# Side-chain replacements in an antibody Fv modelled against a cupin domain

The target is a cupin domain-containing protein from Microbacteriaceae.

Target sequence: MTELNSHLLDIATAELAPSPAPARIVSGDPTCKEKVIVDTGSLEIGVWEVTPGVFDSVKHDIGEVVQFVSGAGRIEHPDGTVSPIAAGVVVEFLPGWTGTWYIEETTRKLYTIYKTAPAQA

Starting Fv, with VH and VL each numbered sequentially: VH: EVQLQQSGPGLVKPSQTLSLTCAISGDSVSNPFTYWNWIRQSPSRGLEWLGRTLLFLGVVNDYAVSVKSRITINPDTSKNQFSLQLNSVTPEDTAVYYCARDSLIETKTIYLYVLDVWGQGTMVTVSS VL: QAVVTQPASVSGSPGQSITISCTGTSSDIGAGSYISWYQQHPGKAPKLIIYENSERASGISYRFSGSKSGNTASLTISGLQAEDEANYYCSSFYNERSFGGGTKVTVL

Predicted complex (target, then binder):
């Protein structure tokens, strides 16, 4: 029987599976876990978690919207502005974004990755 | 009150290494919300950012592309200072060198780093 | 590479207002960037006067104001005084910090 809808009832405590560590680690030894909720090929929604460390990140031909569920740290953007990492914070990464994540405490996010929208944004 | 006090030789021979030190009082080189910068100034190039260092679970360095192959910036937590080393200098490296603090500031709308405290400057001449 | 351009000099009489421009020479650099301004008297280190395009640093006179529109930031000094005679630098950050070439302000 095929389920009609995807769901995850408690993203704060959901059990996640190991996923690849960040590709470019600057400091520390961060490790990652994730659970994909929705994947249509052009849209992916999931939960991701990382342990303390510093790593560089690039969004090639995708955009990402993140809501942080828990954790502490910051994200440094290429224009020198900084987004804090804390529960309830939302950050958008436009396609082509590069920047650095500073993870102070194990951090969990709800993420949405997209390829086609919002091109006009 | 945060103060930055620079030291180091004012004359360096070509092909040698330029070495400067910036001592910090009123703050810590290990402050995880603060980058420690080196910037230089010459008549031909004006103000030129060289790079910065931050301690966050280890050393995080950013270097200007123009000097990346020759520059090293090191924090020293035991002395509460940070250093600049610039290898293989030429007369074009003659400048006044500044250290500067780049503090994370929360405004009503954003967070950003601001160069808010500067050292007194050190004139370094590269000549035979 | 962020490149910001300033006029070489600006002059004014005591009590007047002057404006110094700072223009990104690349459209990619001017949009969305946050500009800071520094004052430098001869023989002294630069001193932060404006950050975040328009925010005055601690202890800076209200006579100094900043703004930004598109690729151009402006520093305005009102009520010009002899002590305002100095070099003024704008700065932007995009992966690296860049400084303008500086503007010498002369008080006539």

All structures and binding changes come from a model's assessment of each variant, and none is measured.

## The VH contact surface

Trial 1, VH p.Leu54His + p.Ile110Tyr + p.Tyr111His + p.Tyr113Phe, is predicted to weaken binding greatly. In the starting design, VH Leu54 rests against target Tyr102, and VH Ile110 grazes target Thr81. VH Tyr111 pairs its backbone with target Val82, while VH Tyr113 hydrogen-bonds to target Arg74 and Glu76, bonds that phenylalanine has no hydroxyl to make. The variant cannot be placed reliably on the target, and no single replacement can be blamed.

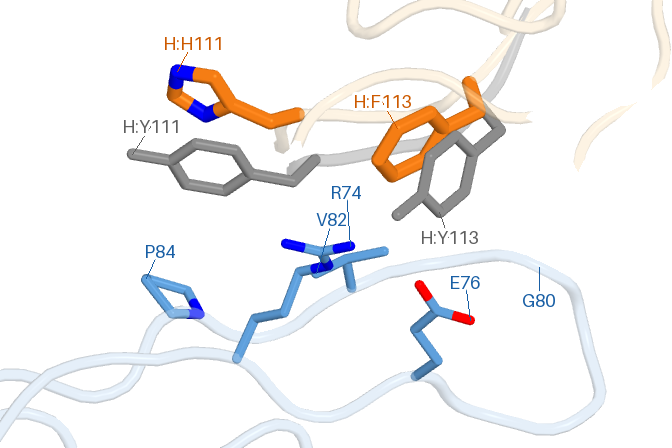
VH p.Tyr111His + p.Tyr113Phe overlaid on the earlier pose, with old side chains in gray, new ones in orange, and target Arg74, Glu76, Gly80, Val82 and Pro84 in blue. The close-ups each come from a single predicted structure, whose polar contacts are dashed; the text goes by what most predictions agree on, which may be fewer bonds.

In trial 2, VH p.Phe56Tyr in CDR-H2 reduces predicted binding. The tyrosine keeps a backbone hydrogen bond to target Ser27 and contact with target Val54, Tyr102 and Glu104. It trades target Ile103 for Arg74 and adds a hydrogen bond to the target Glu104 backbone. These contacts do not readily explain the decline, and the starting design remains the incumbent.

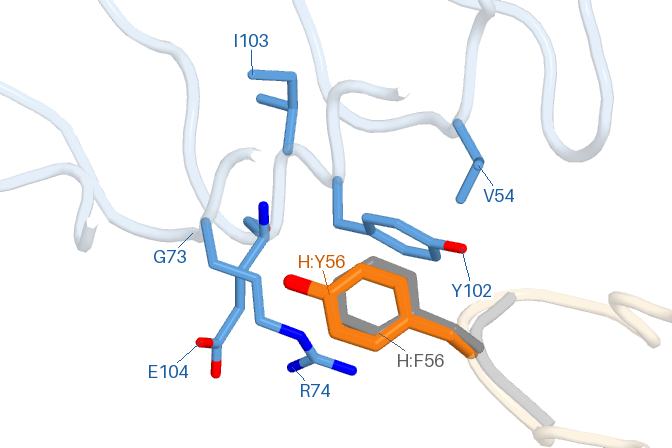
VH p.Phe56Tyr with target Val54, Arg74, Tyr102, Ile103 and Glu104.

Trial 3 makes VH p.Tyr35Lys in CDR-H1 and is predicted to strengthen binding. The tyrosine lay against target Glu76 and hydrogen-bonded to both it and target Tyr102. Lysine instead forms a salt bridge with the glutamate, which suggests that a complementary charge is worth more here than the neutral contacts it displaces. This variant becomes the incumbent.

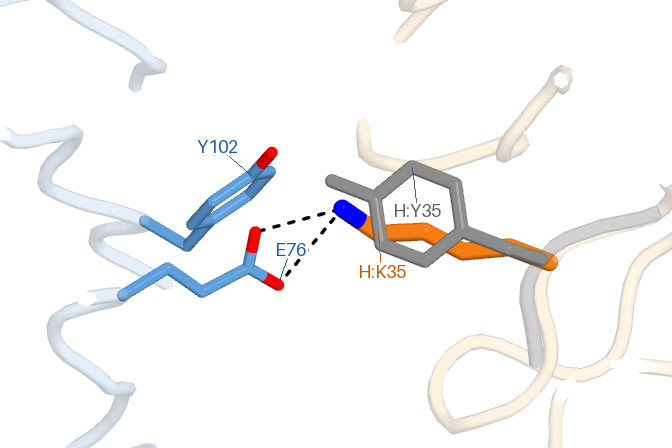
VH p.Tyr35Lys with target Glu76 and Tyr102.

## CDR-L3 and CDR-H3 around target Glu76 to Val82

With VL p.Phe93Leu, trial 4, the Fv is less likely to bind, by the model. Both side chains in this CDR-L3 position touch target Gly80, so no contact disappears outright. Glycine leaves the backbone exposed, and a broad side chain may cover it better than the shorter, branched leucine. VL Phe93 stays.

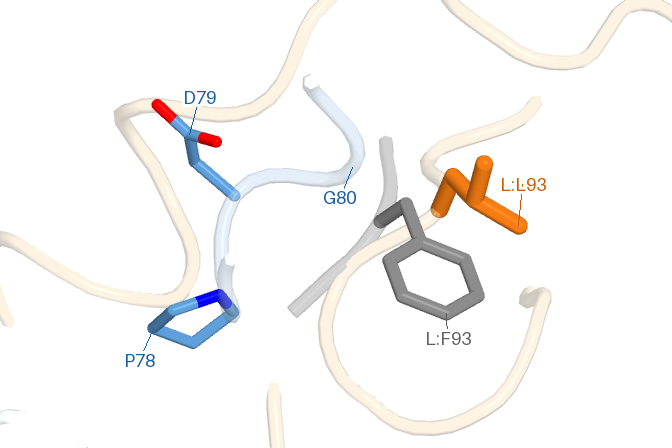
VL p.Phe93Leu with target Pro78, Asp79 and Gly80.

Trial 5, VH p.Tyr113Asn in CDR-H3, is predicted to be damaging. The tyrosine hydrogen-bonds to target Arg74 and Glu76 and lies against target Glu76 and Val82. Asparagine is polar too, but apparently too short, since it only skims target Glu76, Gly80 and Val82. A new contact between VH Leu112 and target Thr81 does not compensate, and the tyrosine is retained.

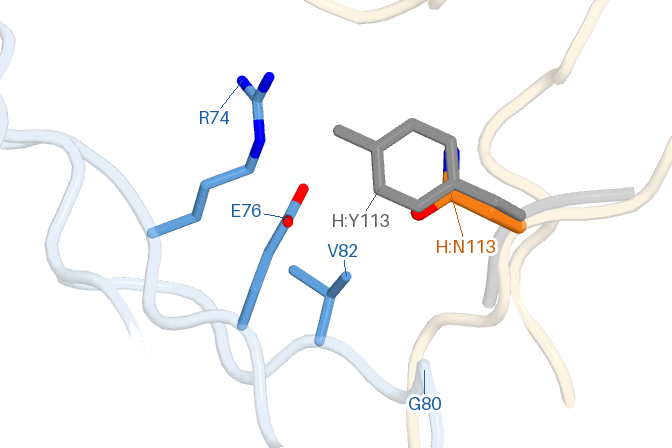
VH p.Tyr113Asn with target Arg74, Glu76, Gly80 and Val82.

## CDR-H2 beside target Tyr102 and Glu104

Trial 6 applies VH p.Phe56Tyr to the incumbent carrying VH Lys35, and predicted binding is improved. The tyrosine lies against target Arg74 and Tyr102 and now hydrogen-bonds to the side chain of target Glu104, giving up contact with target Ser27, Val54 and Ile103. VH Phe33 gains contact with target Arg74. VH Leu57 shifts from target Pro52 to Val54 and Tyr102, while VH Val60 loses target Val54.

The variant differs from that of trial 2 only at VH position 35, so the value of this hydroxyl appears to depend on its surroundings and on how the loop settles. VH Tyr56 is carried forward.

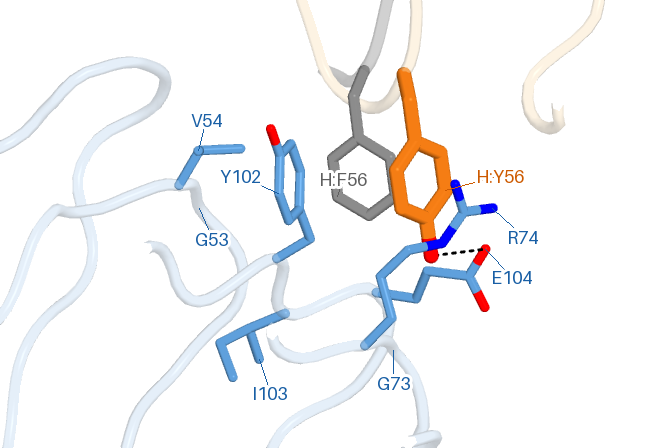
VH p.Phe56Tyr with target Gly53, Val54, Arg74, Tyr102, Ile103 and Glu104.

## VL and the target Pro78 to Thr81 segment

In trial 7, VL p.Phe93Arg leaves predicted binding essentially unchanged. Arginine keeps contact with target Asp79 and Gly80, loses target Pro78 and forms a salt bridge with target Glu76. VL Asn95 gains contact with target Pro78 and a hydrogen bond to target Thr98, and VH Asp62 no longer sits close to the like-charged target Glu76. However, VH Tyr113 loses its hydrogen bonds to target Arg74 and Glu76. Gains and losses plausibly cancel, and the incumbent stands.

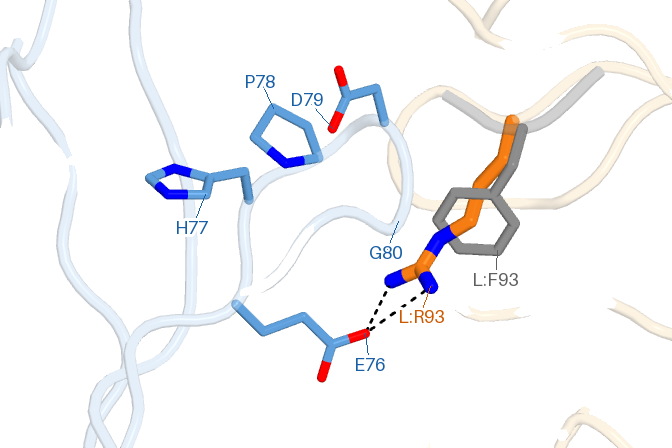
VL p.Phe93Arg with target Glu76, His77, Pro78, Asp79 and Gly80.

Trial 8, VL p.Tyr34Trp in CDR-L1, is predicted to be tolerated. Tryptophan preserves the tyrosine's contact with target Thr81 and also reaches target Asp79, to which it hydrogen-bonds. A bond to a loop aspartate may gain little if it merely replaces one with water. The replacement is not kept.

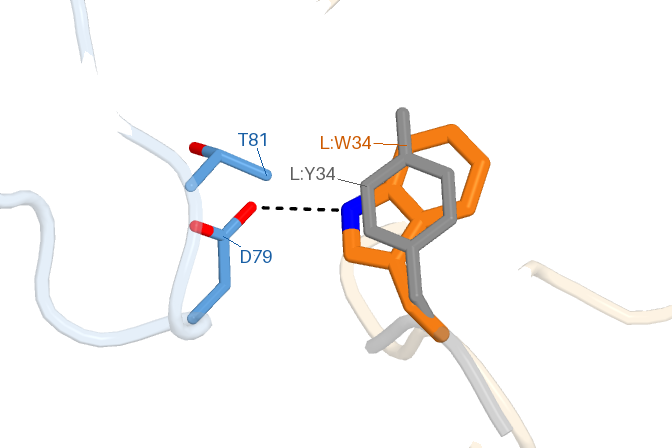
VL p.Tyr34Trp with target Asp79 and Thr81.

## The CDR3 loops and target Arg74 to Pro84

Trial 9 combines VH p.Lys108Gly + p.Ile110Val + p.Tyr111Trp with VL p.Asn95Leu, and the set is predicted to be advantageous. VH Trp111 retains backbone pairing with target Val82 and contact with target Val82 and Pro84, and its larger ring extends to target Arg74. VH Val110 sits against target Thr81, which isoleucine only brushed. VL Leu95 keeps the backbone hydrogen bond to target Pro78 and adds nonpolar contact with it.

VH position 108 has no persistent target contact before or after, and VH Tyr113 ceases to lie against target Glu76. Closer packing around preserved backbone bonds could explain the gain, although no replacement can be credited alone. All four enter the incumbent.

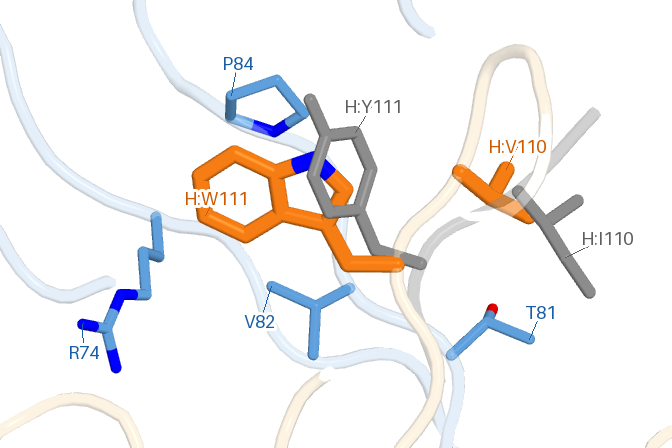
VH p.Ile110Val + p.Tyr111Trp with target Arg74, Thr81, Val82 and Pro84.

## CDR-H1 at target Arg74 and CDR-L3 at target Pro78

Trial 10, VH p.Phe33Trp, makes no appreciable difference to predicted binding. Either ring lies against target Arg74, and the larger one finds no further partner. Aromatic faces generally suit arginine, and phenylalanine seems to provide enough surface, so it stays.

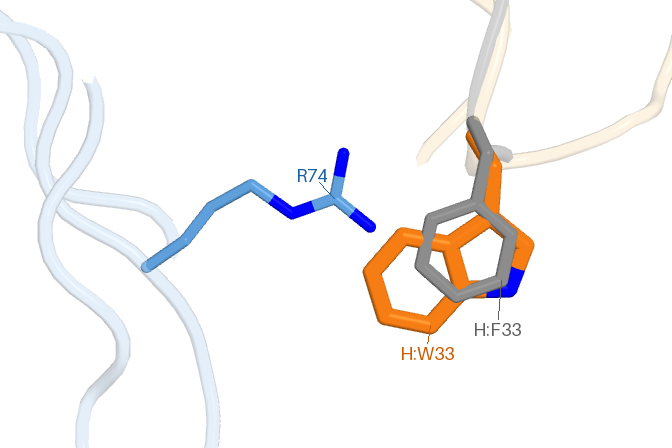
VH p.Phe33Trp with target Arg74.

VL p.Leu95Arg, in trial 11, is predicted to be neutral. Arginine maintains the backbone hydrogen bond and packing with target Pro78, and adds a hydrogen bond to target Thr98. Asparagine, leucine and arginine all make the same backbone bond, which suggests that the position leaves some freedom in its side chain. The incumbent keeps leucine.

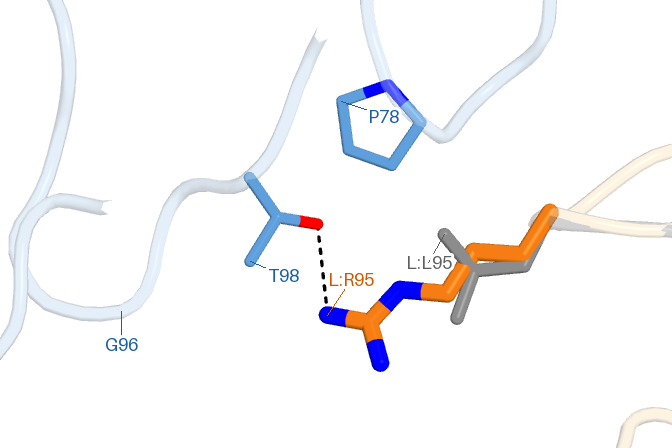
VL p.Leu95Arg with target Pro78, Gly96 and Thr98.

## CDR-H2 across target Val54 and Tyr102

Trial 12 introduces VH p.Leu54Pro, and predicted binding is sharply reduced. Proline fails to maintain the leucine's contact with target Tyr102, and the Fv shifts on the target. VH Tyr56 loses target Arg74, while VH Leu57 loses both target Val54 and its backbone hydrogen bond to target Ser27. Proline restricts the backbone and lacks an amide hydrogen, so it may distort the loop as well as remove a contact. The variant is discarded.

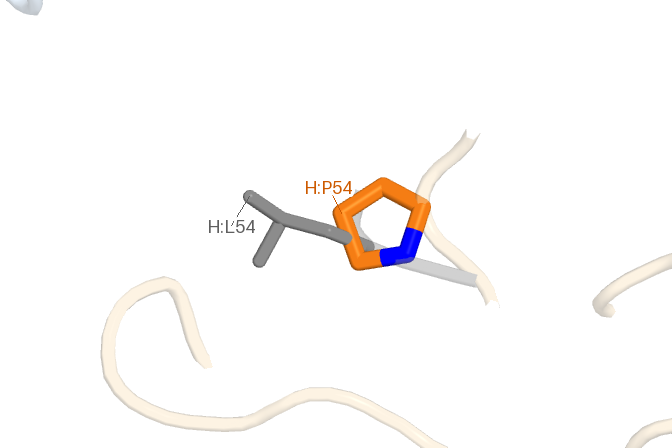
VH p.Leu54Pro, with the previous binder overlaid on the new pose and no target residue near enough to draw.

After VH p.Val60Ile in trial 13, the Fv is about as likely to bind, by the model. Isoleucine keeps the valine's contacts with target Val26 and Tyr102 and also reaches target Val54. This nonpolar patch seems to accept either branched side chain without rewarding the extra carbon. Valine remains.

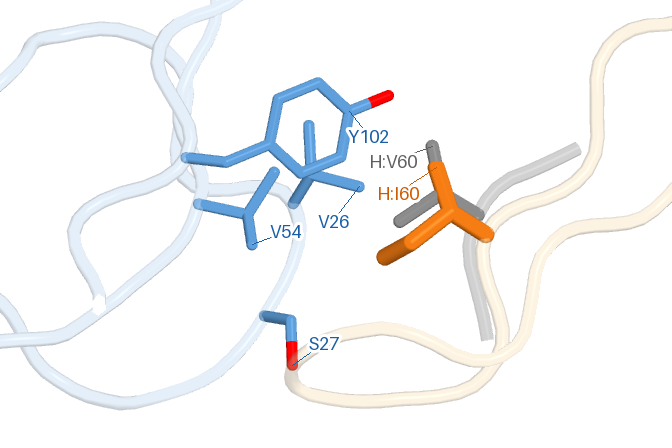
VH p.Val60Ile with target Val26, Ser27, Val54 and Tyr102.

Trial 14, VH p.Tyr56Ser, is predicted to be severely damaging. Serine loses the packing with target Tyr102 and the hydrogen bond to target Glu104, and only just reaches target Arg74. VH Phe33 and VH Leu104 also lose target Arg74, and VH Leu57 loses target Tyr102, with only a contact between VL Tyr94 and target Asp79 in return. The ring probably both positions the hydroxyl and supports neighbouring contacts. The tyrosine is kept.

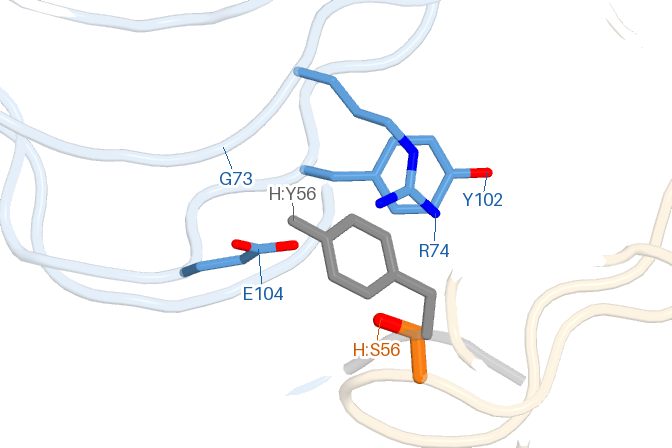
VH p.Tyr56Ser with target Gly73, Arg74, Tyr102 and Glu104.

For trial 15, VH p.Leu57Ile, predicted binding is effectively unchanged. Isoleucine preserves the backbone hydrogen bond to target Ser27 and the contacts with target Val54, Tyr102, Ile103 and Glu104, adding target Gly53. The two isomers appear to fill this site equally well, and the incumbent is unaltered.

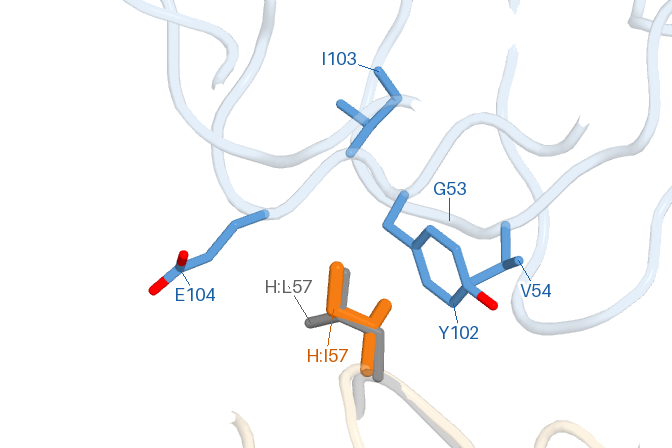
VH p.Leu57Ile with target Gly53, Val54, Tyr102, Ile103 and Glu104.

## Aromatic contacts in VL and CDR-H2

Trial 16, VL p.Phe93Trp, is predicted to be tolerated but brings no gain. Tryptophan still covers target Asp79 and Gly80, and exchanges packing against target Pro78 for a hydrogen bond to its backbone. Together with the leucine and arginine results, this suggests that reach or a flat surface matters more here than a particular bond. Phenylalanine is retained.

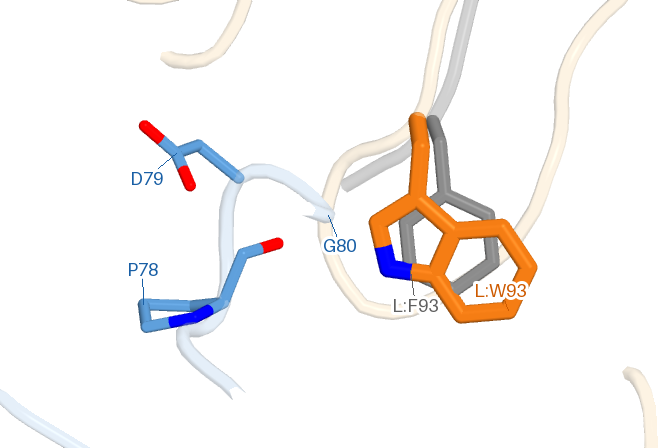
VL p.Phe93Trp with target Pro78, Asp79 and Gly80.

Trial 17 joins VH p.Tyr56Phe to VL p.Ser33Ile + p.Tyr34Phe + p.Tyr94Ala and is predicted to weaken binding greatly. VH Phe56 loses the hydrogen bond to target Glu104 but recovers contact with target Ser27, Val54 and Ile103. VH Leu57 moves from target Val54 and Tyr102 back to Pro52, VH Phe33 loses target Arg74, and VH Tyr113 regains packing with target Glu76.

VL Ile33 grazes target Asp79, where serine had no lasting contact, and VL Phe34 still meets target Thr81. VL Ala94 scarcely reaches target Pro78, which the tyrosine covered. The reversal of trial 6 and the loss of this VL ring may both contribute, but their effects cannot be separated. None of the four is kept.

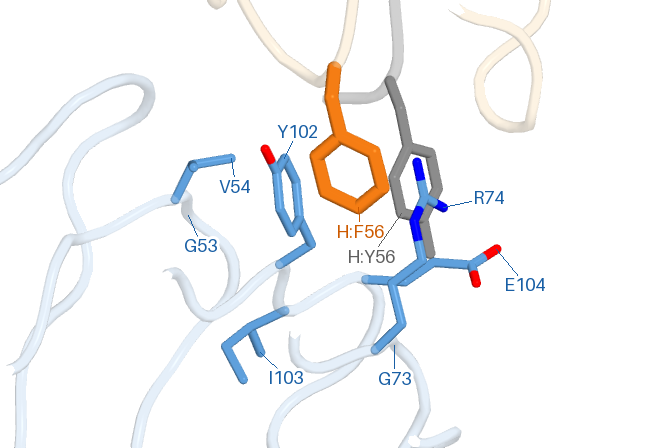
VH p.Tyr56Phe with target Gly53, Val54, Arg74, Tyr102, Ile103 and Glu104.

## The resulting interface

The best design overall is the incumbent from trial 9, carrying VH p.Tyr35Lys + p.Phe56Tyr + p.Lys108Gly + p.Ile110Val + p.Tyr111Trp and VL p.Asn95Leu. Its predicted binding is much stronger than that of the starting Fv, and its interface is modelled with confidence.

Final Fv: VH: EVQLQQSGPGLVKPSQTLSLTCAISGDSVSNPFTKWNWIRQSPSRGLEWLGRTLLYLGVVNDYAVSVKSRITINPDTSKNQFSLQLNSVTPEDTAVYYCARDSLIETGTVWLYVLDVWGQGTMVTVSS VL: QAVVTQPASVSGSPGQSITISCTGTSSDIGAGSYISWYQQHPGKAPKLIIYENSERASGISYRFSGSKSGNTASLTISGLQAEDEANYYCSSFYLERSFGGGTKVTVL

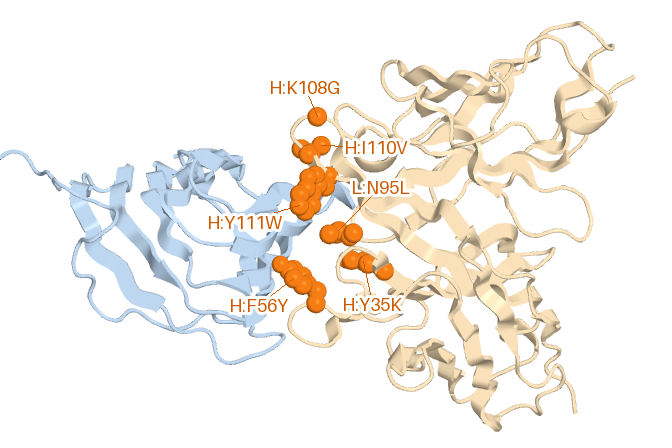
The final complex, with the target in pale blue, the binder in pale orange and side chains that differ from the start as orange spheres.

The predictions favor a binder that meets target Glu76 with lysine at VH 35 and a long hydrogen-bonding side chain, tyrosine, at VH 113. With that lysine present, they favor tyrosine at VH 56, lying against target Arg74 and Tyr102 and bonding to target Glu104. Around target Val26, Val54 and Tyr102, aliphatic side chains suit the modelled surface: leucine at VH 54, leucine or isoleucine at VH 57, and valine or isoleucine at VH 60.

Target Arg74 is covered by aromatic rings at VH 33 and VH 111, although the tryptophan at VH 111 is supported only as part of a set. The target loop from Pro78 to Gly80 takes a large side chain at VL 93, where phenylalanine, tryptophan and arginine fare alike. Backbone hydrogen bonds from VH 32, VH 57, VH 111 and VL 95, to target Arg74, Ser27, Val82 and Pro78 respectively, complete the interface.

The predictions disfavor proline at VH 54, short polar side chains at VH 56 and VH 113, and leucine at VL 93. They give little reward for extra hydrogen bonds from VL to target Pro78, Asp79 or Thr98, and favor keeping the VH contacts around target Arg74, Glu76 and Tyr102 intact.